Scientist: The target is the UPF0235 protein ENJ00_10210 from Planctomycetota: MSPIEPTDGGVLIRIKAVPGAKREQIAGRLGDRLKVKVSAPPEAGKANKAICAIIAKQLAVKSAAVEVIKGMSNPEKTIRVLGISAEVARDRLGLGEESA

The starting antibody Fv is: VH: QVQLQESGPGLVKPSETLSLTCTVSGFSISNAFLNWIRQPPGKGLEWIGIILPLGITSYNSAVKSRVTISKDTSKNQFSLKLSSVTAADTAVYYCARLDIDIESESIEDYWGQGTLVTVSS VL: DIQMTQSPSSLSASVGDRVTITCRASQSVSNLLNWYQQKPGKAPKLLIYYASKLESGVPSRFSGSGSGTDFTFTISSLQPEDIATYYCQQTYLFPYTFGQGTKLEIK

Where do they meet?

Colleague: The structures and outcomes are all computed, and none of these antibodies has been made or assayed. Numbering runs sequentially along each chain.

In CDR-H2, VH Leu54 sits between the target's Glu24 to Ile26 stretch and its helical residues Ile54 and Gln58, flanked by VH Leu52 and Ile56. CDR-H1 meets target Lys57, and CDR-H3 reaches the target loop at Ala60 and Lys62. In CDR-L3, VL Tyr92, Leu93 and Phe94 cover the target helix bearing Glu87, Val88, Asp91 and Arg92.

Scientist: What happens with VH Ile56Tyr and VH Glu103Ser?

Colleague: Predicted binding is greatly reduced. In the parent, VH Ile56 rests against target Ile26, Leu93 and Gly94, and VH Glu103 against target Lys62. The variant has no reliable placement, so its contacts cannot tell us why.

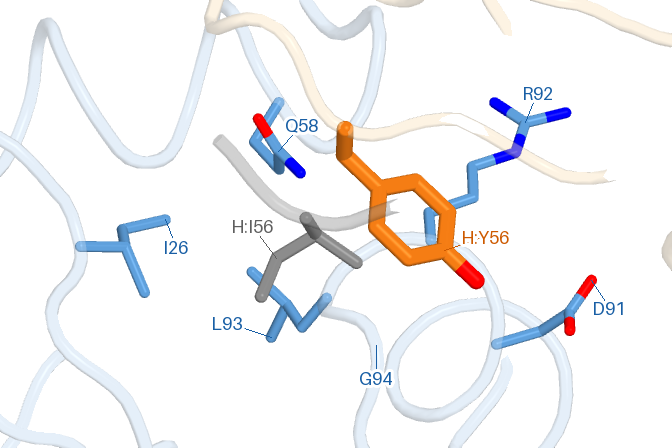
VH Ile56Tyr near target Ile26, Leu93 and Gly94, with the old side chain gray, the new one orange and target residues blue. Here and below, any dashes link polar atoms that lie close in one sampled model; the text goes by what most predictions agree on, which may be fewer bonds.

Scientist: And VH Ile102Gln with VL Leu93Ile?

Colleague: That ranks better and becomes the parent. VH 102 trades a backbone hydrogen bond with target Ala60 for contact with Val61, and VH Pro53 gains contact with target Gln58. VL Ile93 keeps leucine's target partners, Glu87, Val88 and Asp91. Glutamine may suit the loop, but neither mutation can be credited alone.

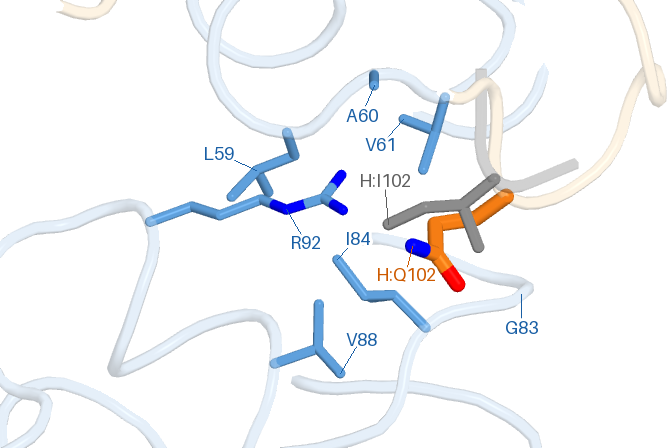
VH Ile102Gln with target Leu59, Ala60 and Val61.

Scientist: What about VH Ile56Met with VL Thr91Gln?

Colleague: The pair is predicted to be strongly deleterious. It replaces a branched hydrophobe with a flexible one and lengthens VL Thr91, which only grazes target Arg92. Either could disturb the fit, but no dependable complex emerges.

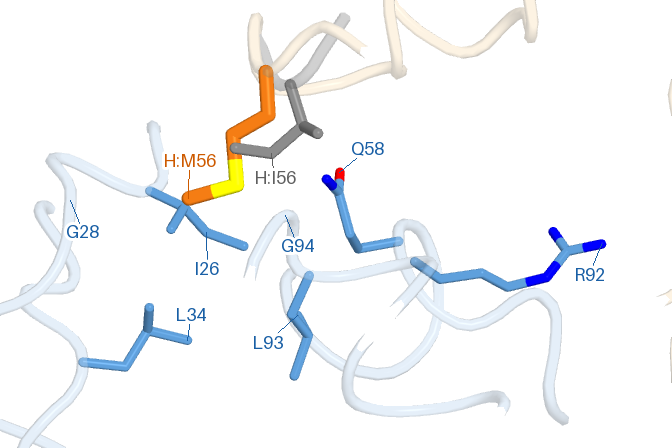
VH Ile56Met with target Ile26, Leu93 and Gly94.

Scientist: How do VL Thr91Tyr and VL Phe94Arg fare?

Colleague: They rank far worse. The parent's VL Phe94 lies against target Asp91 and Arg92, with a backbone hydrogen bond to Asp91. Crowding by tyrosine or repulsion between arginines is plausible, though the variant's position is too uncertain to say.

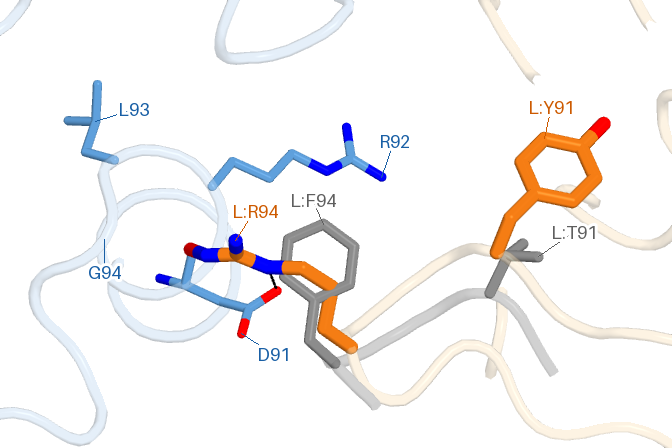
VL Thr91Tyr and Phe94Arg with target Asp91 and Arg92.

Scientist: Suppose VH Ile56Tyr comes with VH Glu103Asp?

Colleague: The modelled interaction gets much weaker. VH Asp103 hydrogen-bonds to target Ser63, where glutamate only skims Lys62. However, the antibody shifts, and VH Tyr56 meets target Arg92 and Gly94 while losing Ile26 and Leu93. That hydrophobic patch may suit the smaller isoleucine better.

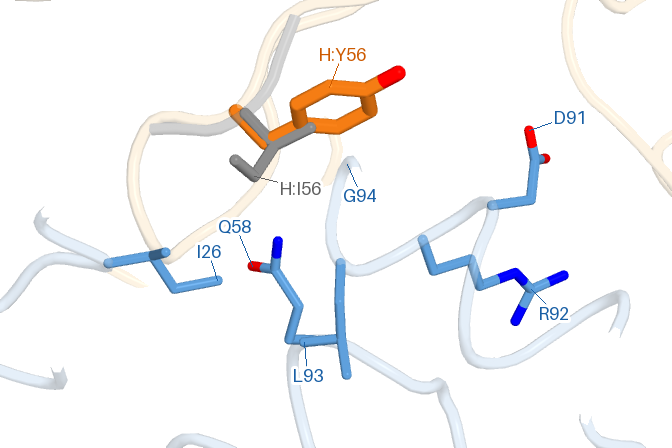
VH Ile56Tyr with target Ile26, Arg92, Leu93 and Gly94.

Scientist: What of VH Phe33Trp with VH Asp101Glu?

Colleague: This trial ranks far worse. In the parent, VH Phe33 of CDR-H1 contacts target Gln58, Ala60 and Arg92, while VH Asp101 has no consistent partner. Both side chains grow, but without a trustworthy model of the complex, the cause stays open.

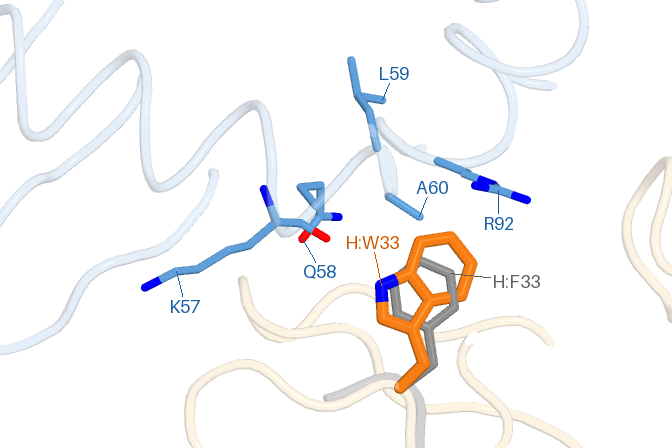
VH Phe33Trp, overlaid on the parent's pose, with target Gln58, Ala60 and Arg92.

Scientist: And VL Phe94Ser alone?

Colleague: It is predicted to be beneficial and is carried forward. Serine gives up the ring's packing but keeps the backbone hydrogen bond to target Asp91 and adds one through its hydroxyl. VL Tyr96 now bonds to that aspartate too. The carboxylate seems better served by a small donor than by an aromatic ring.

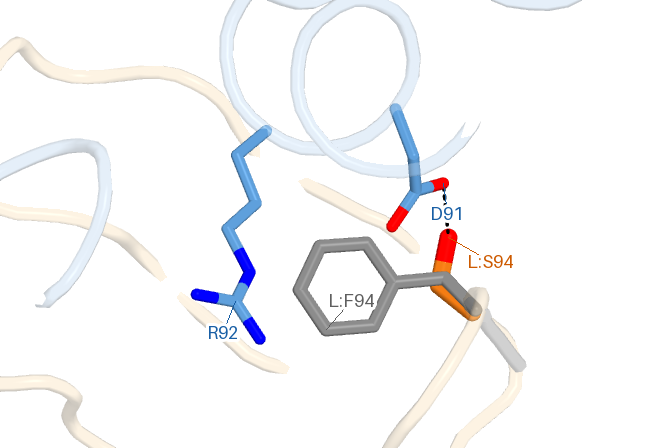
VL Phe94Ser with target Asp91 and Arg92.

Scientist: What do VH Gln102Asn and VH Glu103Gln do?

Colleague: Predicted binding is reduced. In this parent, VH Gln102 bonds to the backbone of target Ala60 and lies along Ala60 to Lys62, whereas the shorter asparagine hardly reaches Ala60. VH 103 exchanges its hydrogen bonds to target Ser63 for contact with Val61. Either loss could matter.

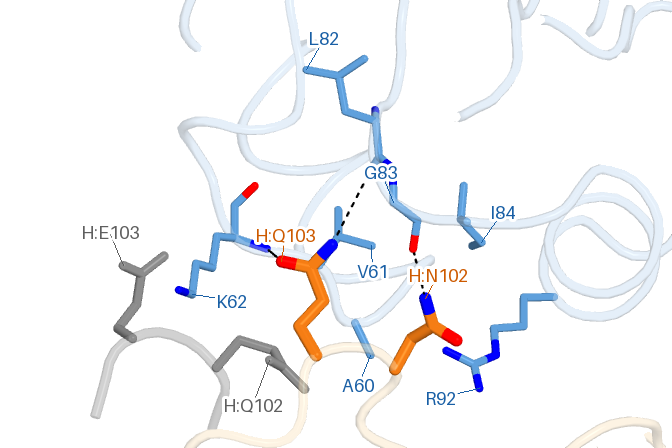
VH Gln102Asn and Glu103Gln with target Ala60, Val61 and Lys62, the parent overlaid on the new pose.

Scientist: How about VL Ile93Arg with VL Ser94Tyr?

Colleague: They are predicted to destabilize the complex severely. VL Arg93 only brushes target Glu87 and Asp91, where isoleucine packs, and VL Tyr94 lacks serine's side-chain bond to Asp91. CDR-H1 gains contacts, but CDR-H2 loses some with target Glu24, Gln25 and Gln58, suggesting that the added bulk alters how the antibody sits.

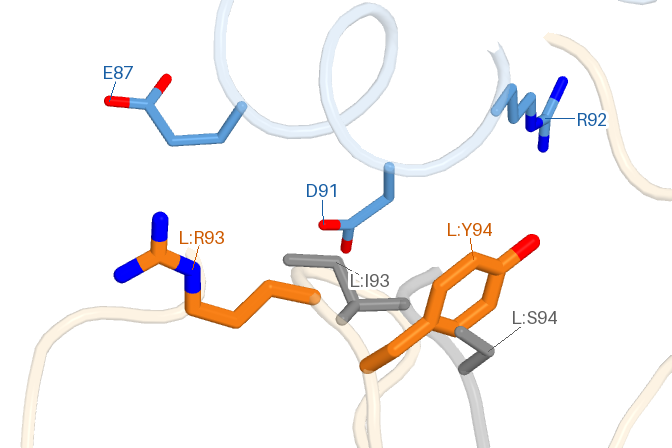
VL Ile93Arg and Ser94Tyr with target Glu87, Asp91 and Arg92.

Scientist: And VH Phe33Met with VL Thr91Glu?

Colleague: That ranks far worse. Both original residues make only glancing contact in this parent, VH Phe33 with target Lys57, Gln58 and Ala60, and VL Thr91 with target Arg92. The variant finds no convincing orientation, and those faint contacts do not explain it.

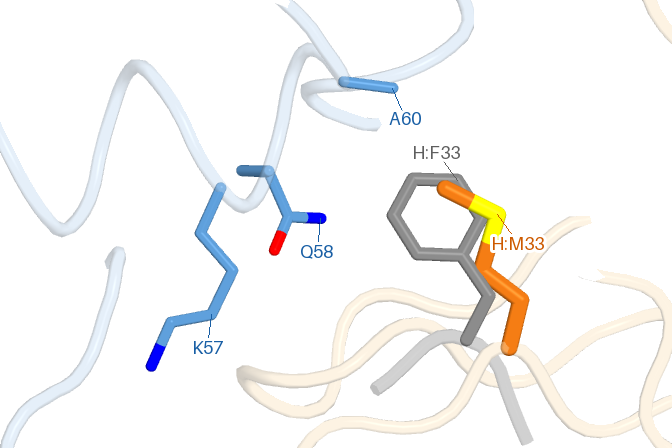
VH Phe33Met with target Lys57, Gln58 and Ala60.

Scientist: What does VL Ile93Ser do alone?

Colleague: It greatly reduces predicted binding. Serine loses target Glu87 and scarcely reaches Asp91, and a new hydrogen bond from VL Tyr96 to target Arg92 does not compensate. Despite its acidic neighbours, this position apparently needs enough hydrocarbon to cover the helix surface.

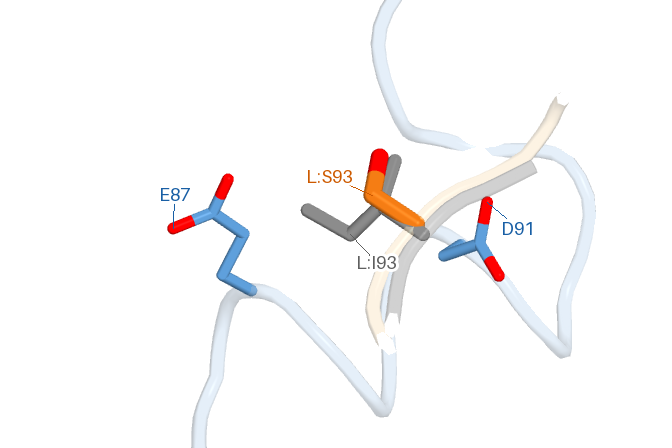
VL Ile93Ser with target Glu87 and Asp91.

Scientist: And VL Ile93Val with VL Ser94Gln?

Colleague: The modelled interaction gets much weaker. Valine still meets target Glu87 and Asp91, and glutamine keeps the hydrogen bonding to Asp91 while adding packing. The contacts offer no explanation, though exact side-chain size may matter.

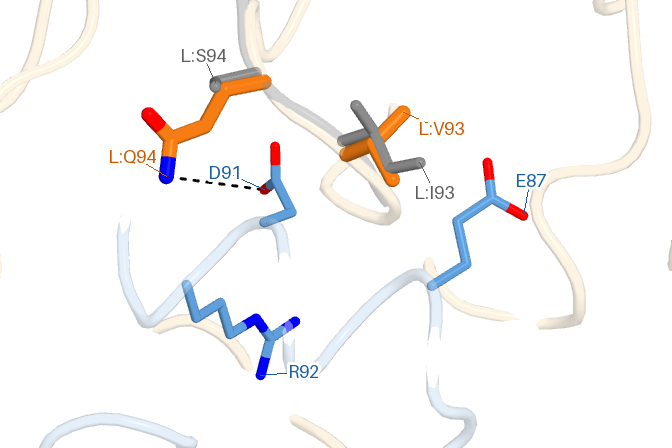
VL Ile93Val and Ser94Gln with target Glu87, Asp91 and Arg92.

Scientist: What happens with VH Phe33Trp and VL Tyr92Arg?

Colleague: Predicted binding is improved, and this becomes the parent. VH Trp33 hydrogen-bonds to the backbone of target Lys57 and rests on target Ala60 and Arg92, where phenylalanine's contacts are marginal. VL Arg92 replaces tyrosine's hydrogen bond to target Glu87 with a salt bridge and keeps contact with Val88. Both look useful, but neither is isolated. Tryptophan's far worse result alongside VH Asp101Glu may reflect that partner or the earlier parent.

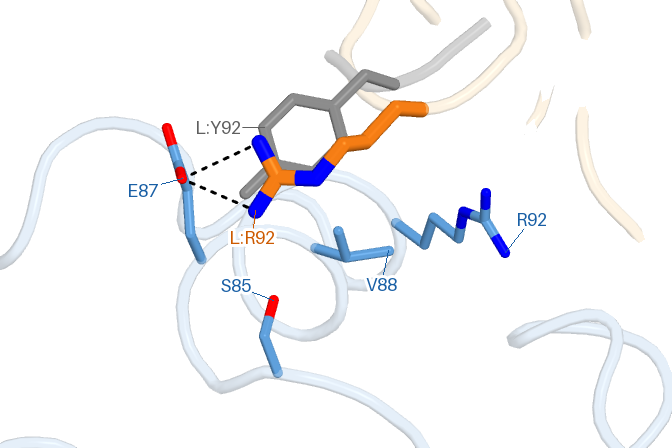
VL Tyr92Arg with target Ser85, Glu87 and Val88.

Scientist: What about the reversion VL Ile93Leu?

Colleague: It is predicted to be neutral, so isoleucine stays. Both isomers cover target Glu87, Val88 and Asp91. This hints that VH Ile102Gln drives the earlier paired gain, although the background differs.

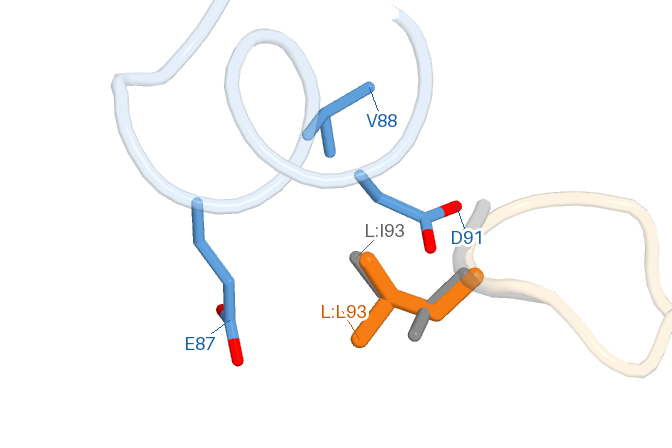
VL Ile93Leu with target Glu87, Val88 and Asp91.

Scientist: And VH Trp33Asp with VH Leu54Tyr?

Colleague: They are predicted to be strongly deleterious. The parent's VH Leu54 nestles among target Glu24, Gln25, Ile26, Ile54 and Gln58, its backbone bonding to Ile26 and Gln58. Tyrosine may crowd that site, and aspartate lacks tryptophan's ring and donor, but the variant cannot be placed reliably.

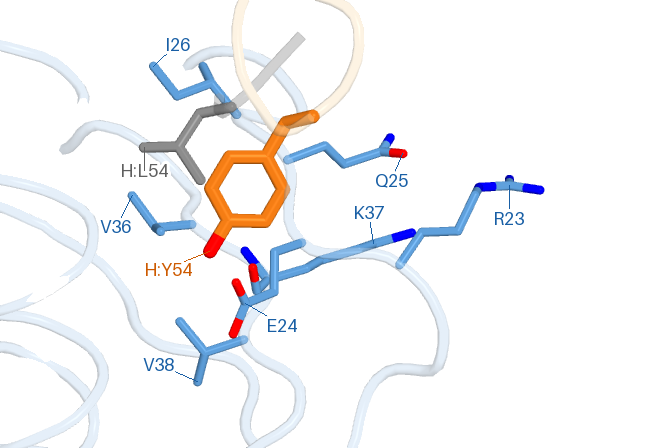
VH Leu54Tyr, overlaid on the parent's pose, with target Glu24, Gln25 and Ile26.

Scientist: How does VH Glu105Asn fare?

Colleague: Predicted binding is essentially unchanged, and the parent stays. This CDR-H3 glutamate forms a salt bridge with target Lys62, while asparagine makes no lasting contact. The bridge seems to add little, perhaps because water competes for both charges.

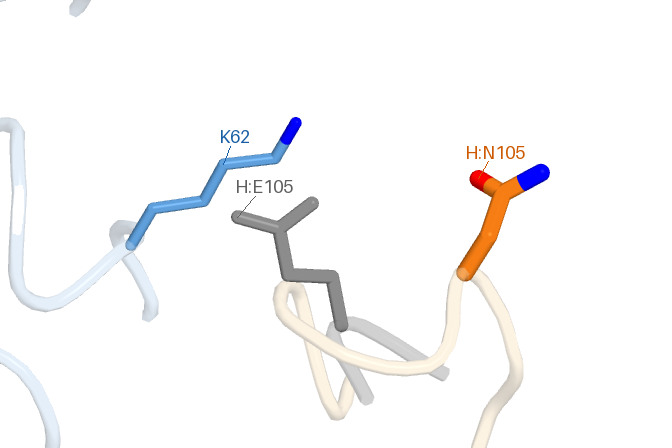
VH Glu105Asn with target Lys62.

Scientist: And VH Leu54Arg?

Colleague: It ranks far worse. Arginine gains a salt bridge to target Glu24 but loses leucine's packing and backbone bonds with Ile26 and Gln58. VH Trp33 loses its bond to target Lys57, and VH Pro53 its packing against Lys57 and Gln58, though VL Arg92 gains a bond to target Ser85. A charge pair apparently cannot replace the snug fit.

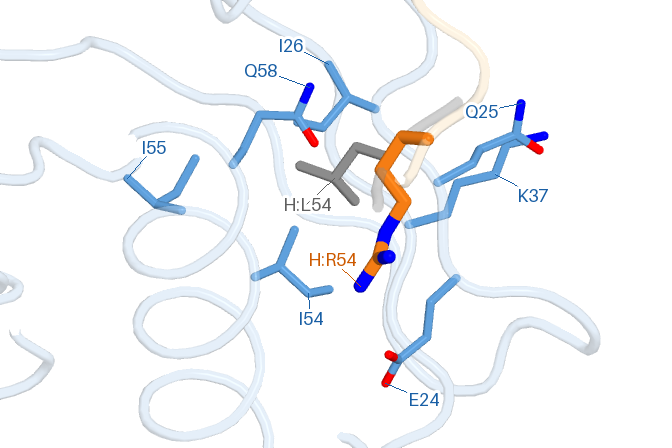
VH Leu54Arg with target Glu24, Ile26, Ile54 and Gln58.

Scientist: What about VH Leu54Phe with VH Glu105Asp?

Colleague: The modelled interaction gets weaker. Phenylalanine keeps leucine's contacts and adds target Lys57, while aspartate loses target Lys62. VL Arg92 again bonds to target Ser85, but VH Trp33 loses its bond to target Lys57, VL Thr91 its bond to target Arg92, and VH Pro53 its contact with target Gln58. Since asparagine is tolerated at VH 105, the larger ring is the likelier cause, though unproven.

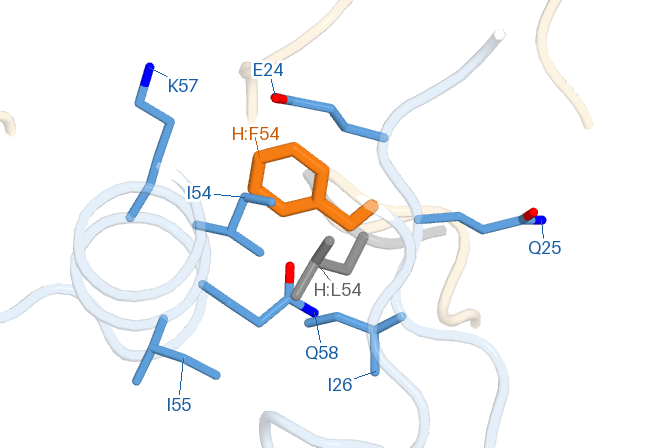
VH Leu54Phe with target Ile26, Ile54, Lys57 and Gln58.

Scientist: Which design is best overall?

Colleague: The one carrying VH Phe33Trp and Ile102Gln with VL Tyr92Arg, Leu93Ile and Phe94Ser: VH: QVQLQESGPGLVKPSETLSLTCTVSGFSISNAWLNWIRQPPGKGLEWIGIILPLGITSYNSAVKSRVTISKDTSKNQFSLKLSSVTAADTAVYYCARLDIDQESESIEDYWGQGTLVTVSS VL: DIQMTQSPSSLSASVGDRVTITCRASQSVSNLLNWYQQKPGKAPKLLIYYASKLESGVPSRFSGSGSGTDFTFTISSLQPEDIATYYCQQTRISPYTFGQGTKLEIK

It ranks far better than the start, and its interface is confidently predicted.

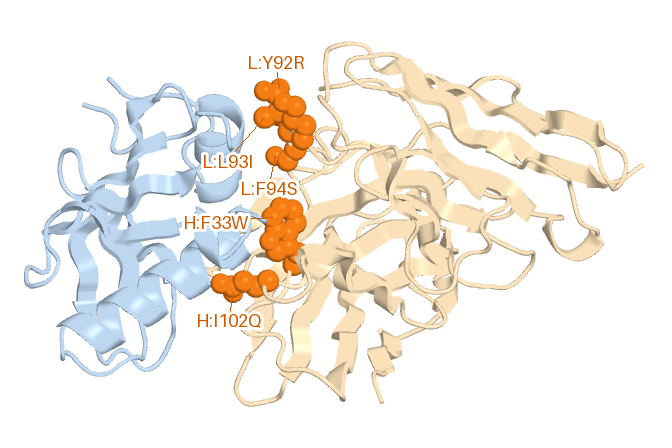
The final complex, with the target pale blue, the binder pale orange and side chains that differ from the start as orange spheres.

Scientist: So what does this target want from a binder?

Colleague: The predictions favor branched aliphatic residues in CDR-H2: leucine at VH 54, with its backbone bonds to target Ile26 and Gln58 intact, and probably isoleucine at VH 56. In CDR-L3, they favor isoleucine or leucine at VL 93 and a small donor, serine, at VL 94 facing target Asp91.

Tryptophan at VH 33, reaching the backbone of target Lys57, and arginine at VL 92, opposite target Glu87, are favored as a pair. Glutamine at VH 102 may help, although it is not among the final contacts, while the VH 105 salt bridge looks dispensable.

They disfavor arginine at VH 54 and serine at VL 93. On paired evidence only, they also discourage aromatic rings at VH 54 or 56 and larger residues at VL 91 or 94. Above all, they argue against gaining a polar contact at the cost of the packing in CDR-H2 or at VL 93.